Side-chain requirements of a minibinder against a MaoC-like protein

The target is a MaoC-like domain-containing protein from a Pyrinomonadaceae bacterium, represented by the sequence: MPYAGDYSFADLQEGMECEREYHVNAAVYNAFLETFGDTSRIHVDDAYAKANGFKGRIMHGAILNGFLSQFIGLHFPGPLGLLLTCDIRYLKPCYLGDKLRLKAKITQKLESRKVVVLDVSFYNEDQKYVAAKCRVKVAVMLN

The starting design is a minibinder of 63 residues: VRYRYRGKWYNEEEQRALARLRRLDPEGSEALLAKGEAGDDSPASNAEFHAAFEALRRKHANQ

Here is the predicted structure of the unmutated complex.
């Protein structure tokens, strides 16, 4: 069995926390635009975004779901984890160049279903606010 | 990436070591974790905890 980042269900406990940094860099921002074609003006037009009270064009909220998916699958719980549900609230904007800190905590361990429930937040280090909050259920697979 | 459990921070290598120790020596690991909870974030408390952690790792180094 792989060992790095491969937490079994028995390894996971309520109260365990994990953090990781993510960058809203040009590569991530442009890849999302190129792949999904979401060219809504708020995301691509600085003048339009400023007219609507933002500092400039804002990052697509769904990019956070991509960061979350990578986090769950590679880091916490890692490769045995299968994301079942994600309730996410997009609270405040992220901008190109921003650094985000994902903070996760296991709040429940559901023995019968081999599921952990995580509370997750994305803190925007550059803007100094919580950009999003999530409640996530993750099944932990056995081989 | 970094991990936190019962009052102490771990990098990825340390978290893997802790998971291994919890399987190999559940009682020793619980004593270590309880020690971590009883401490604080001061350099002295962190140093004492890391010494205890390394001692437990050394006890099981050939397993």
């Amino acid at each position: 069995m792989p060992y790095a980042g491969d937490y079994s269900f028995a390894d996971l406990q309520e109260g365990m926390e994990c953090e990781r940094e993510y960058h809203v860099n040009a590569a991530v921002y442009n890849a999302f635009l190129e792949t999904f074609g979401d060219t809504s003006r708020i995301h691509v037009d600085d003048a339009y975004a400023k007219a609507n009270g933002f500092k400039g064009r804002i990052m697509h909220g769904a990019i956070l779901n991509g960061f979350l998916s990578q986090f769950i699958g590679l880091h916490f719980p890692g490769p045995l984890g299968l994301l079942l549900t994600c309730d996410i609230r997009y609270l405040k904007p992220c901008y190109l160049g921003d650094k985000l800190r994902l903070k996760a905590k296991i709040t429940q361990k559901l023995e019968s279903r081999k599921v952990v429930v995580l509370d997750v937040s994305f803190y925007n280090e550059d803007q100094k606010y919580v950009a999003a909050k999530c409640r996530v259920k993750v099944a932990v697979m056995l081989n | 990436v970094r991990y936190r459990y019962r009052g102490k921070w771990y990098n990825e290598e340390e978290q893997r070591a802790l998971a291994r120790l919890r399987r190999l020596d559940p009682e020793g690991s619980e004593a270590l974790l309880a020690k971590g909870e009883a401490g604080d974030d001061s350099p002295a408390s962190n140093a004492e905890f890391h010494a205890a952690f390394e001692a437990l790792r050394r006890k099981h180094a050939n397993q």

The site comprises a target strand running from G15 to R20, the largely looped segment before it, and the nearby H75 and F76. The binder's first strand pairs with the target strand, R2 and R4 forming backbone hydrogen bonds with target E19 and E17, while its first helix lies across target A4, Y7 and D11. All structures and effects on binding described here are computed estimates, presumably reasonable but never measured. Each trial applies one or more swaps to the parent, meaning the best design so far.

With Y5W introduced in the first strand, the predicted affinity for the target rises. Tryptophan rests against target Q13, G15 and M16, just as tyrosine does, so the gain may come from a larger ring covering the same surface more fully. The swap is carried forward.

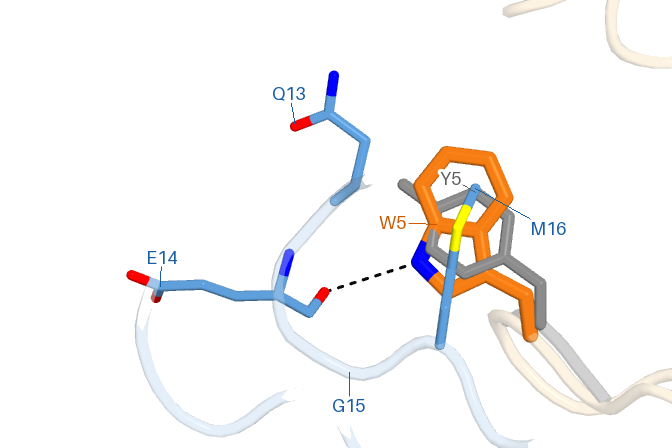
Y5W beside target Q13, E14, G15 and M16, with the old side chain in gray, the new one in orange and target residues in blue. The close-ups each come from a single predicted structure, whose polar contacts are dashed; the text counts only contacts that most of the models share.

R2Y+W5L+W9H is predicted to render the binder far less potent than the parent. The swaps remove the salt bridge from R2 to target E19, shrink the second-strand ring that also touches E19, and replace the tryptophan at position 5 with a smaller aliphatic group. No reliable bound arrangement emerges, and the loss cannot be assigned to any one swap.

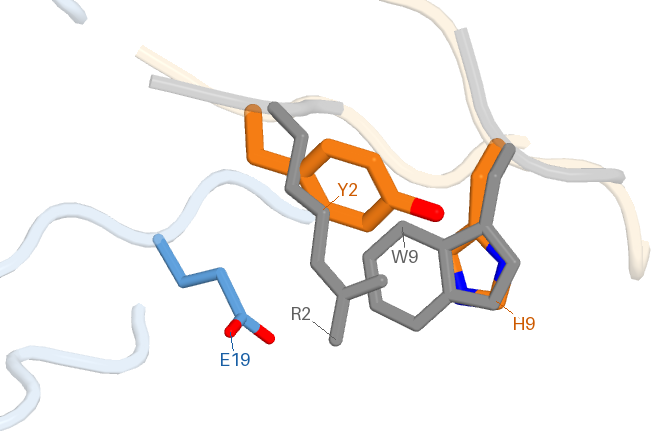
R2Y and W9H near target E19, superposed on the parent's pose.

The R2I+Y3I+R4H mutant looks like a large step backward in the prediction. In the parent, binder Y3 lies among target Y7, C18 and F76 and hydrogen bonds to the H75 backbone, while the flanking arginines lie along target E19 and E17. Isoleucine suits a strand but can supply neither that hydrogen bond nor a salt bridge, which may contribute. The variant's own contacts are too uncertain to interpret.

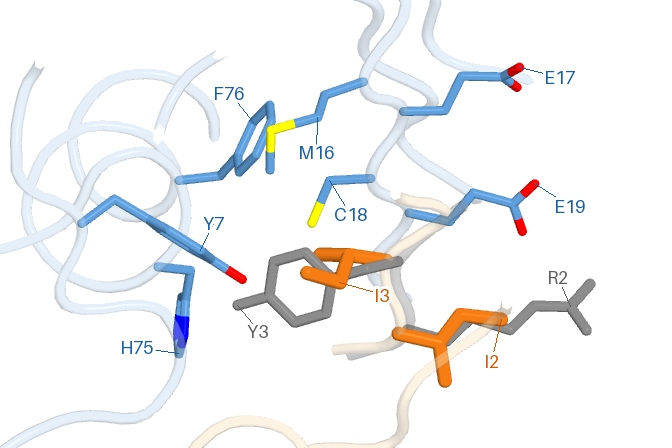
Y3I and R2I with target Y7, C18, E19, H75 and F76.

With Y3E+R4K+A19P included, the binder is expected to fall far short of the parent, and it cannot be placed on the target with confidence. Glutamate would bring a charge to the largely nonpolar surface at target C18 and F76. Proline, replacing an alanine that only grazes target D11, could also distort the first helix.

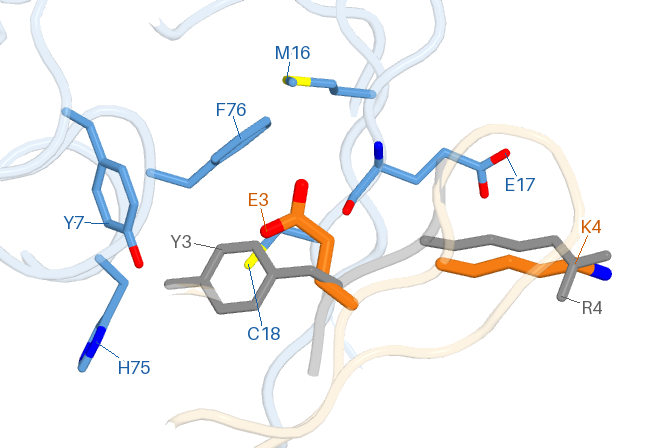
Y3E and R4K superposed on the parent's pose, near target Y7, E17, C18 and F76.

On introducing A19I in the first helix, the computed affinity holds steady. Isoleucine reaches further than alanine and meets target Y7 and D11, but binder Y3 loses its hydrogen bond to the H75 backbone. The two changes may offset each other, and the swap is not kept.

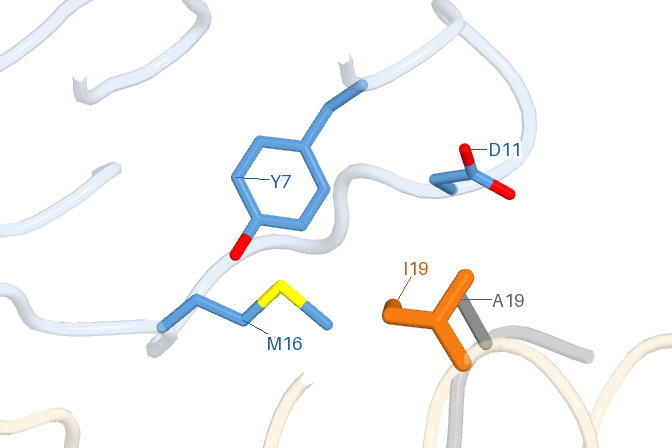
A19I beside target Y7, D11 and M16.

Q15R+A19V+R23N, all in the first helix, renders the modelled binder far more potent. R15 keeps the glutamine's contact with target Y7 and adds a hydrogen bond to the G5 backbone, and V19 settles against G5 and Y7. Binder R16 also gains a hydrogen bond to the target A4 backbone and a contact with G5. N23, however, gives up the salt bridge to target D11. A closer fit to the target's N-terminal loop plausibly outweighs that loss, and the triple mutant becomes the parent.

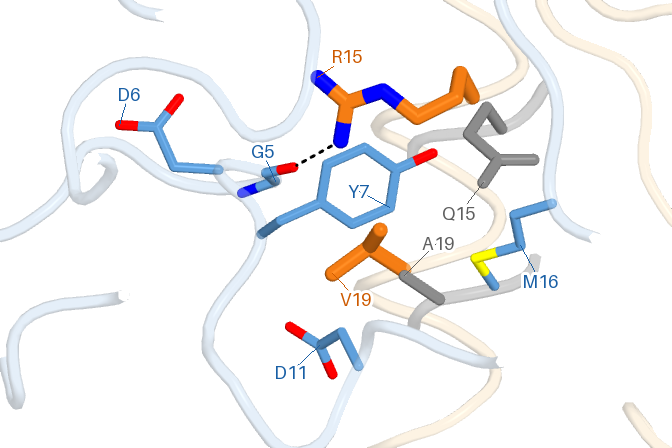
Q15R and A19V with target G5, D6, Y7 and D11.

The R16K mutant looks about even with the parent in predicted binding. Lysine still touches target G5 but lacks the arginine's hydrogen bond to the A4 backbone and its salt bridge with D6. These polar contacts appear to add little net benefit, and the parent stands.

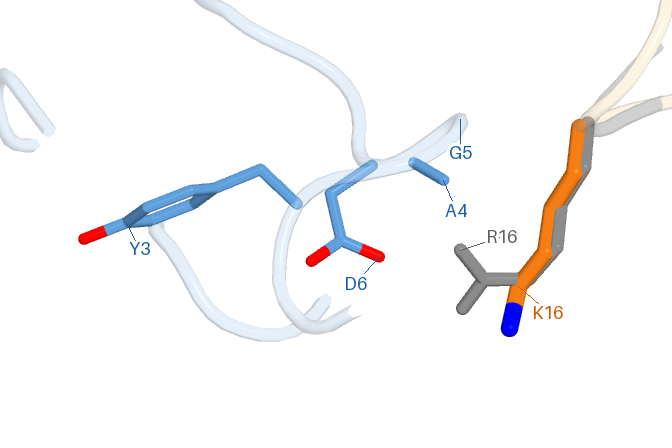
R16K beside target Y3, A4, G5 and D6.

Carrying Y3F alone, the binder is expected to underperform the parent by a wide margin. Phenylalanine keeps the contacts with target C18 and F76 and also touches Y7, but has no hydroxyl to offer the H75 backbone. Since that group is the only chemical difference, its hydrogen bond seems important in this parent.

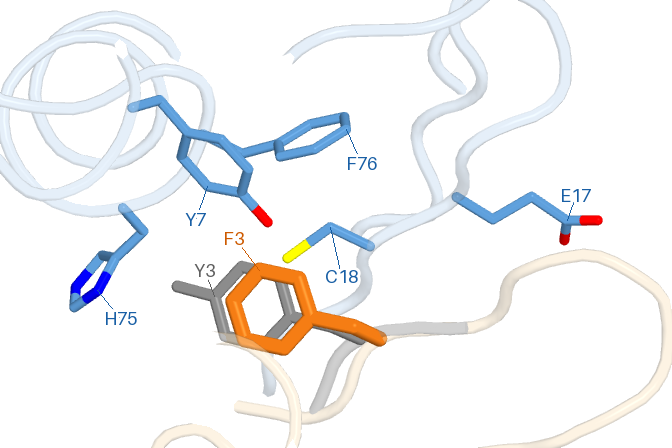
Y3F among target Y7, C18, H75 and F76.

With Y3F+W5F+R16H introduced, predicted affinity falls steeply, and the binding geometry becomes uncertain. Besides lacking the hydroxyl, the variant has a smaller ring for target Q13 and M16 and a shorter, mostly neutral side chain in place of the arginine that reaches A4 and D6. Y3F could account for the drop by itself, so the effect of the other swaps is unknown.

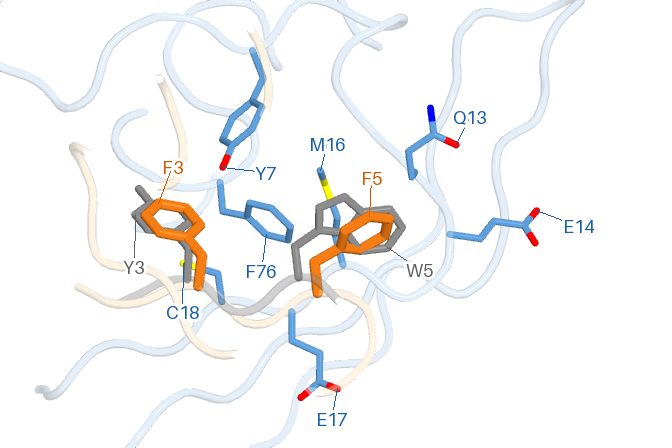
Y3F and W5F with target Q13, M16, C18 and F76.

Y3K+R16M+R22L is predicted to leave the binder much less potent, with no dependable placement on the target. Lysine removes the ring that faces target C18 and F76. Methionine and leucine cannot reproduce the arginines' hydrogen bonds to the target backbone at A4 and D11, so the strand and the helix may both lose their hold.

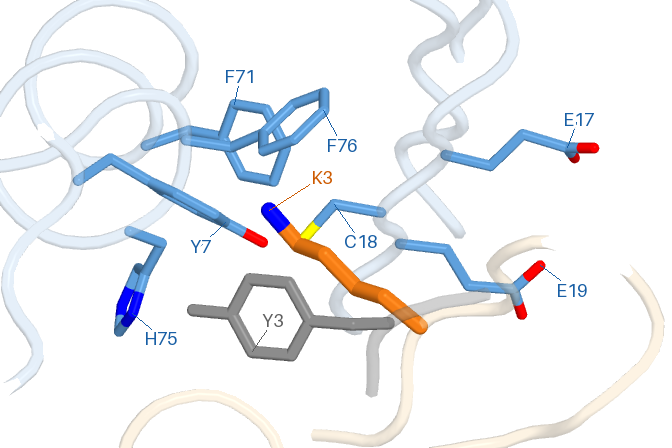
Y3K superposed on the parent's pose, near target C18, F71, H75 and F76.

The R20K mutant, altered in the binder's first helix, looks neutral in the prediction. Lysine lies against target A4 and G5, which arginine only brushes. The charge is conserved and the closer contact brings no evident gain, so the swap is not retained.

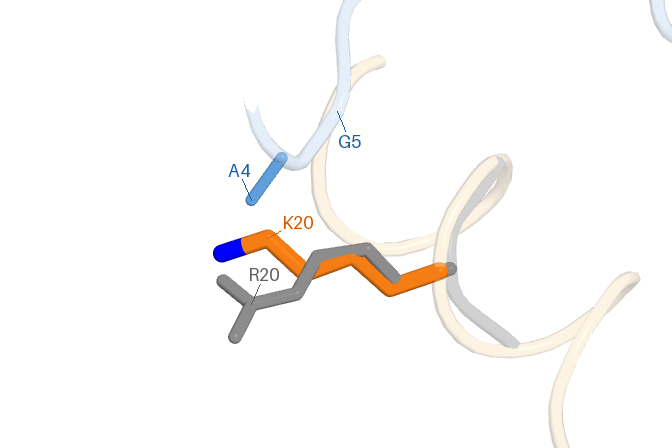
Binder R20K beside target A4 and G5.

With N23R included, the binder is expected to outbind the parent. Where asparagine scarcely reaches target D11, the restored arginine forms a salt bridge with it and hydrogen bonds to the backbone of target Y3 and D6. Its length and charged tip seem well suited to this loop, although binder R16 loses its bond to A4. This variant becomes the parent, and it implies that the earlier gain came from Q15R, A19V or both, in spite of R23N.

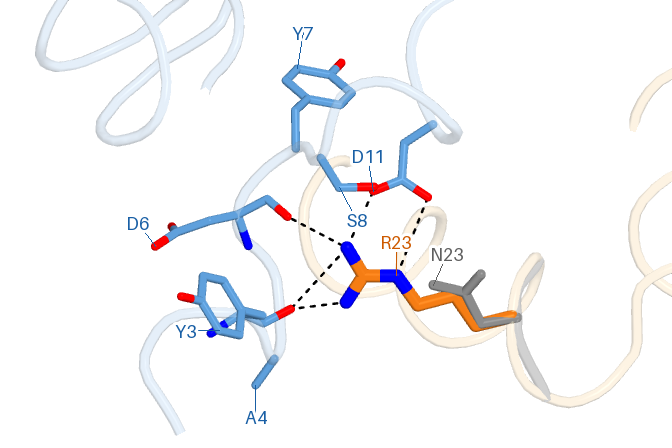
N23R with target Y3, D6, S8 and D11.

When R23Y is introduced, the computed affinity falls. Tyrosine lies against target M1 and P2 instead of forming the salt bridge and hydrogen bonds. Elsewhere, binder L24 meets target M1, binder Y3 meets Y7, and R16 regains its bond to A4, while binder R20 loses contact with A4. The new contacts apparently cannot replace the arginine's polar network.

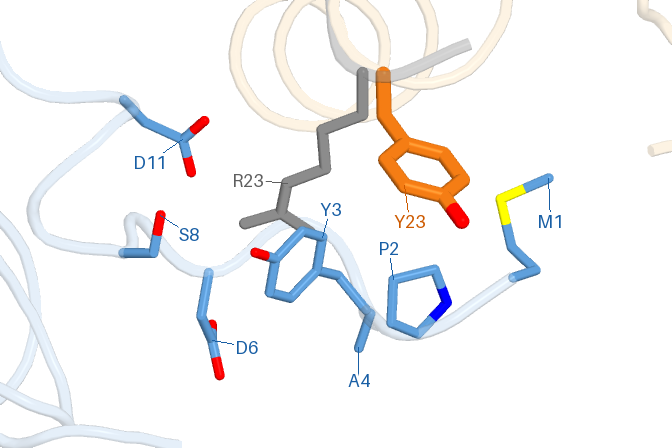
R23Y with target M1, P2, Y3, D6 and D11.

Y3F+R15F+V19I is predicted to leave the binder about as potent as the parent, which is retained. F3 again lacks the bond to target H75. F15 gives up the bond to G5 and lies against Y7 and M16, while I19 touches Y7 and D11. Binder W5 gains a hydrogen bond to the target E14 backbone, but R16, R20 and R22 lose their respective salt bridge, contact and hydrogen bond with target D6, A4 and D11. Given the earlier cost of Y3F, the nonpolar helix swaps may compensate, although this parent also differs in having R23.

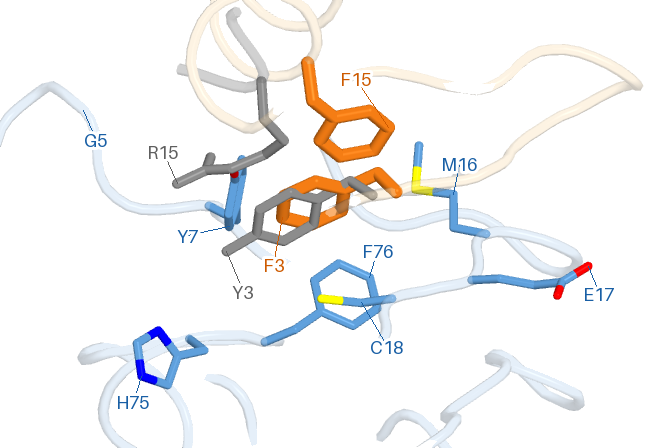
Y3F and R15F with target G5, Y7, M16, C18, H75 and F76.

The R2Y mutant looks like a step backward in predicted binding. The backbone pairing with target E19 survives, but the salt bridge and side-chain packing there are lost. These seem to be worth more than any relief from removing a positive charge near target R101.

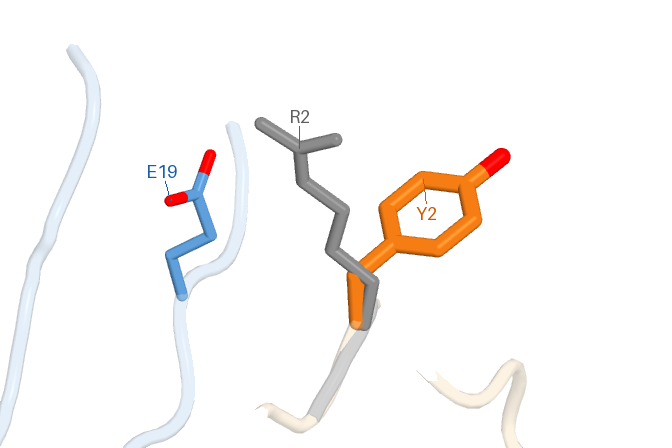
R2Y beside target E19.

Bearing R2M+W5Y+R15K, the binder is expected to trail the parent badly. Methionine cannot form a salt bridge with target E19, tyrosine undoes the favorable swap beside Q13 and M16, and lysine may not reproduce the arginine's bond to G5. These explanations are tentative, since the variant has no well-defined position on the target.

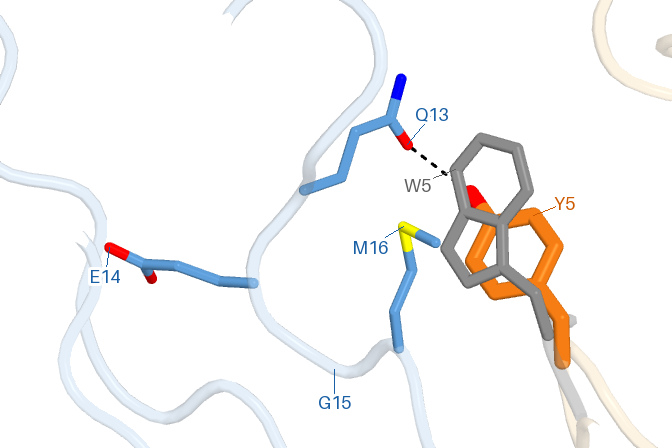
W5Y beside target Q13, E14, G15 and M16.

With H50Y introduced in the third helix, the modelled affinity is essentially unchanged. Neither histidine nor tyrosine makes a consistent contact with the target, which fits the neutral result, and the parent stays.

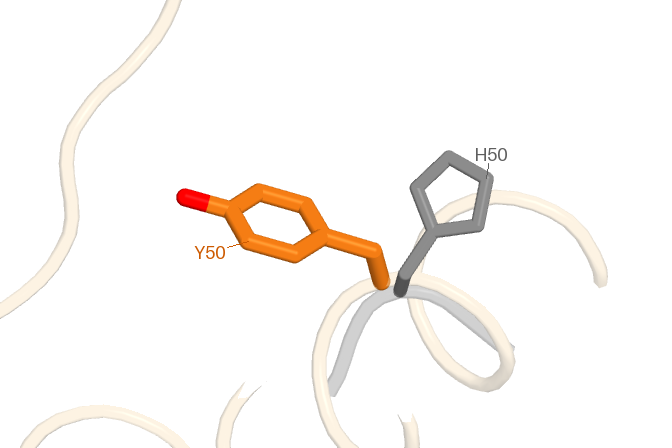
H50Y, with no target residue close enough to be drawn.

V1T+Y3G+R16K is predicted to render the binder far less potent. T1 hydrogen bonds to target R20 in place of the valine's packing against R20 and H75, but G3 only skims E17 and C18, and K16 hardly reaches target Y3 and A4. Binder R15 shifts its hydrogen bond from G5 to Y7, binder R20 leaves A4, and R23 loses its bond to target Y3. Removal of the binder's tyrosine is a likely cause, as R16K was neutral earlier, though this trial does not isolate it.

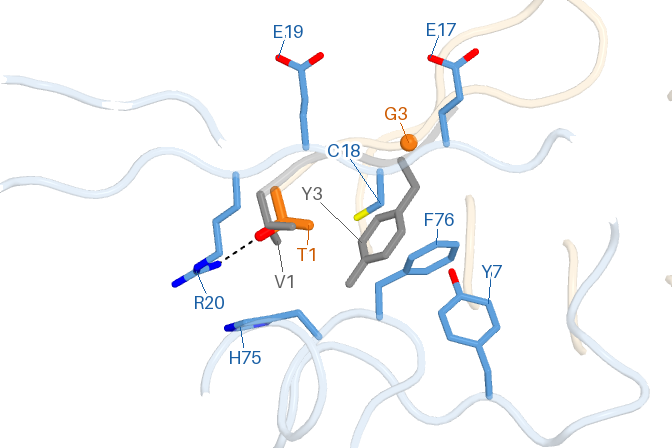
V1T and Y3G with target E17, C18, R20, H75 and F76.

The best design overall is the parent established by N23R. It differs from the start by Y5W+Q15R+A19V and is predicted to bind far better, with a confidently modelled interface. Its sequence is: VRYRWRGKWYNEEERRALVRLRRLDPEGSEALLAKGEAGDDSPASNAEFHAAFEALRRKHANQ

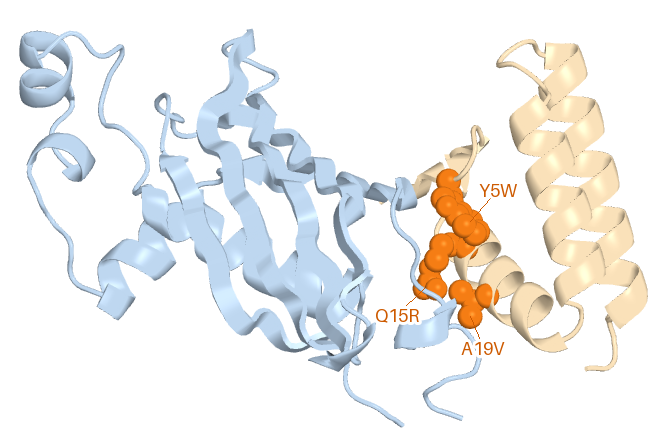
The final complex, with the target in pale blue, the binder in pale orange and the side chains changed by Y5W+Q15R+A19V as orange spheres.

The predictions favor a binder that pairs a strand with target E17 and E19 and sets a helix against the target's N-terminal loop. On the binder's strand, they favor arginine at position 2 for the salt bridge with E19, tyrosine at position 3 to cover C18 and F76 while bonding to the H75 backbone, and tryptophan at position 5 over Q13 and M16. On the helix, arginine at position 23 is preferred to asparagine or tyrosine, probably because it engages both D11 and the loop backbone. R15 and V19 are favored as a pair against target G5 and Y7, although larger nonpolar residues there are tolerated in one combination.

Lysine at binder position 16 or 20 and tyrosine at position 50 make little computed difference. The changes to avoid are loss of the positive charge at position 2 or 23 and loss of the tyrosine hydroxyl at position 3 without compensation elsewhere. Every variant lacking an aromatic ring at position 3 is predicted to bind far worse, though each also carries other swaps.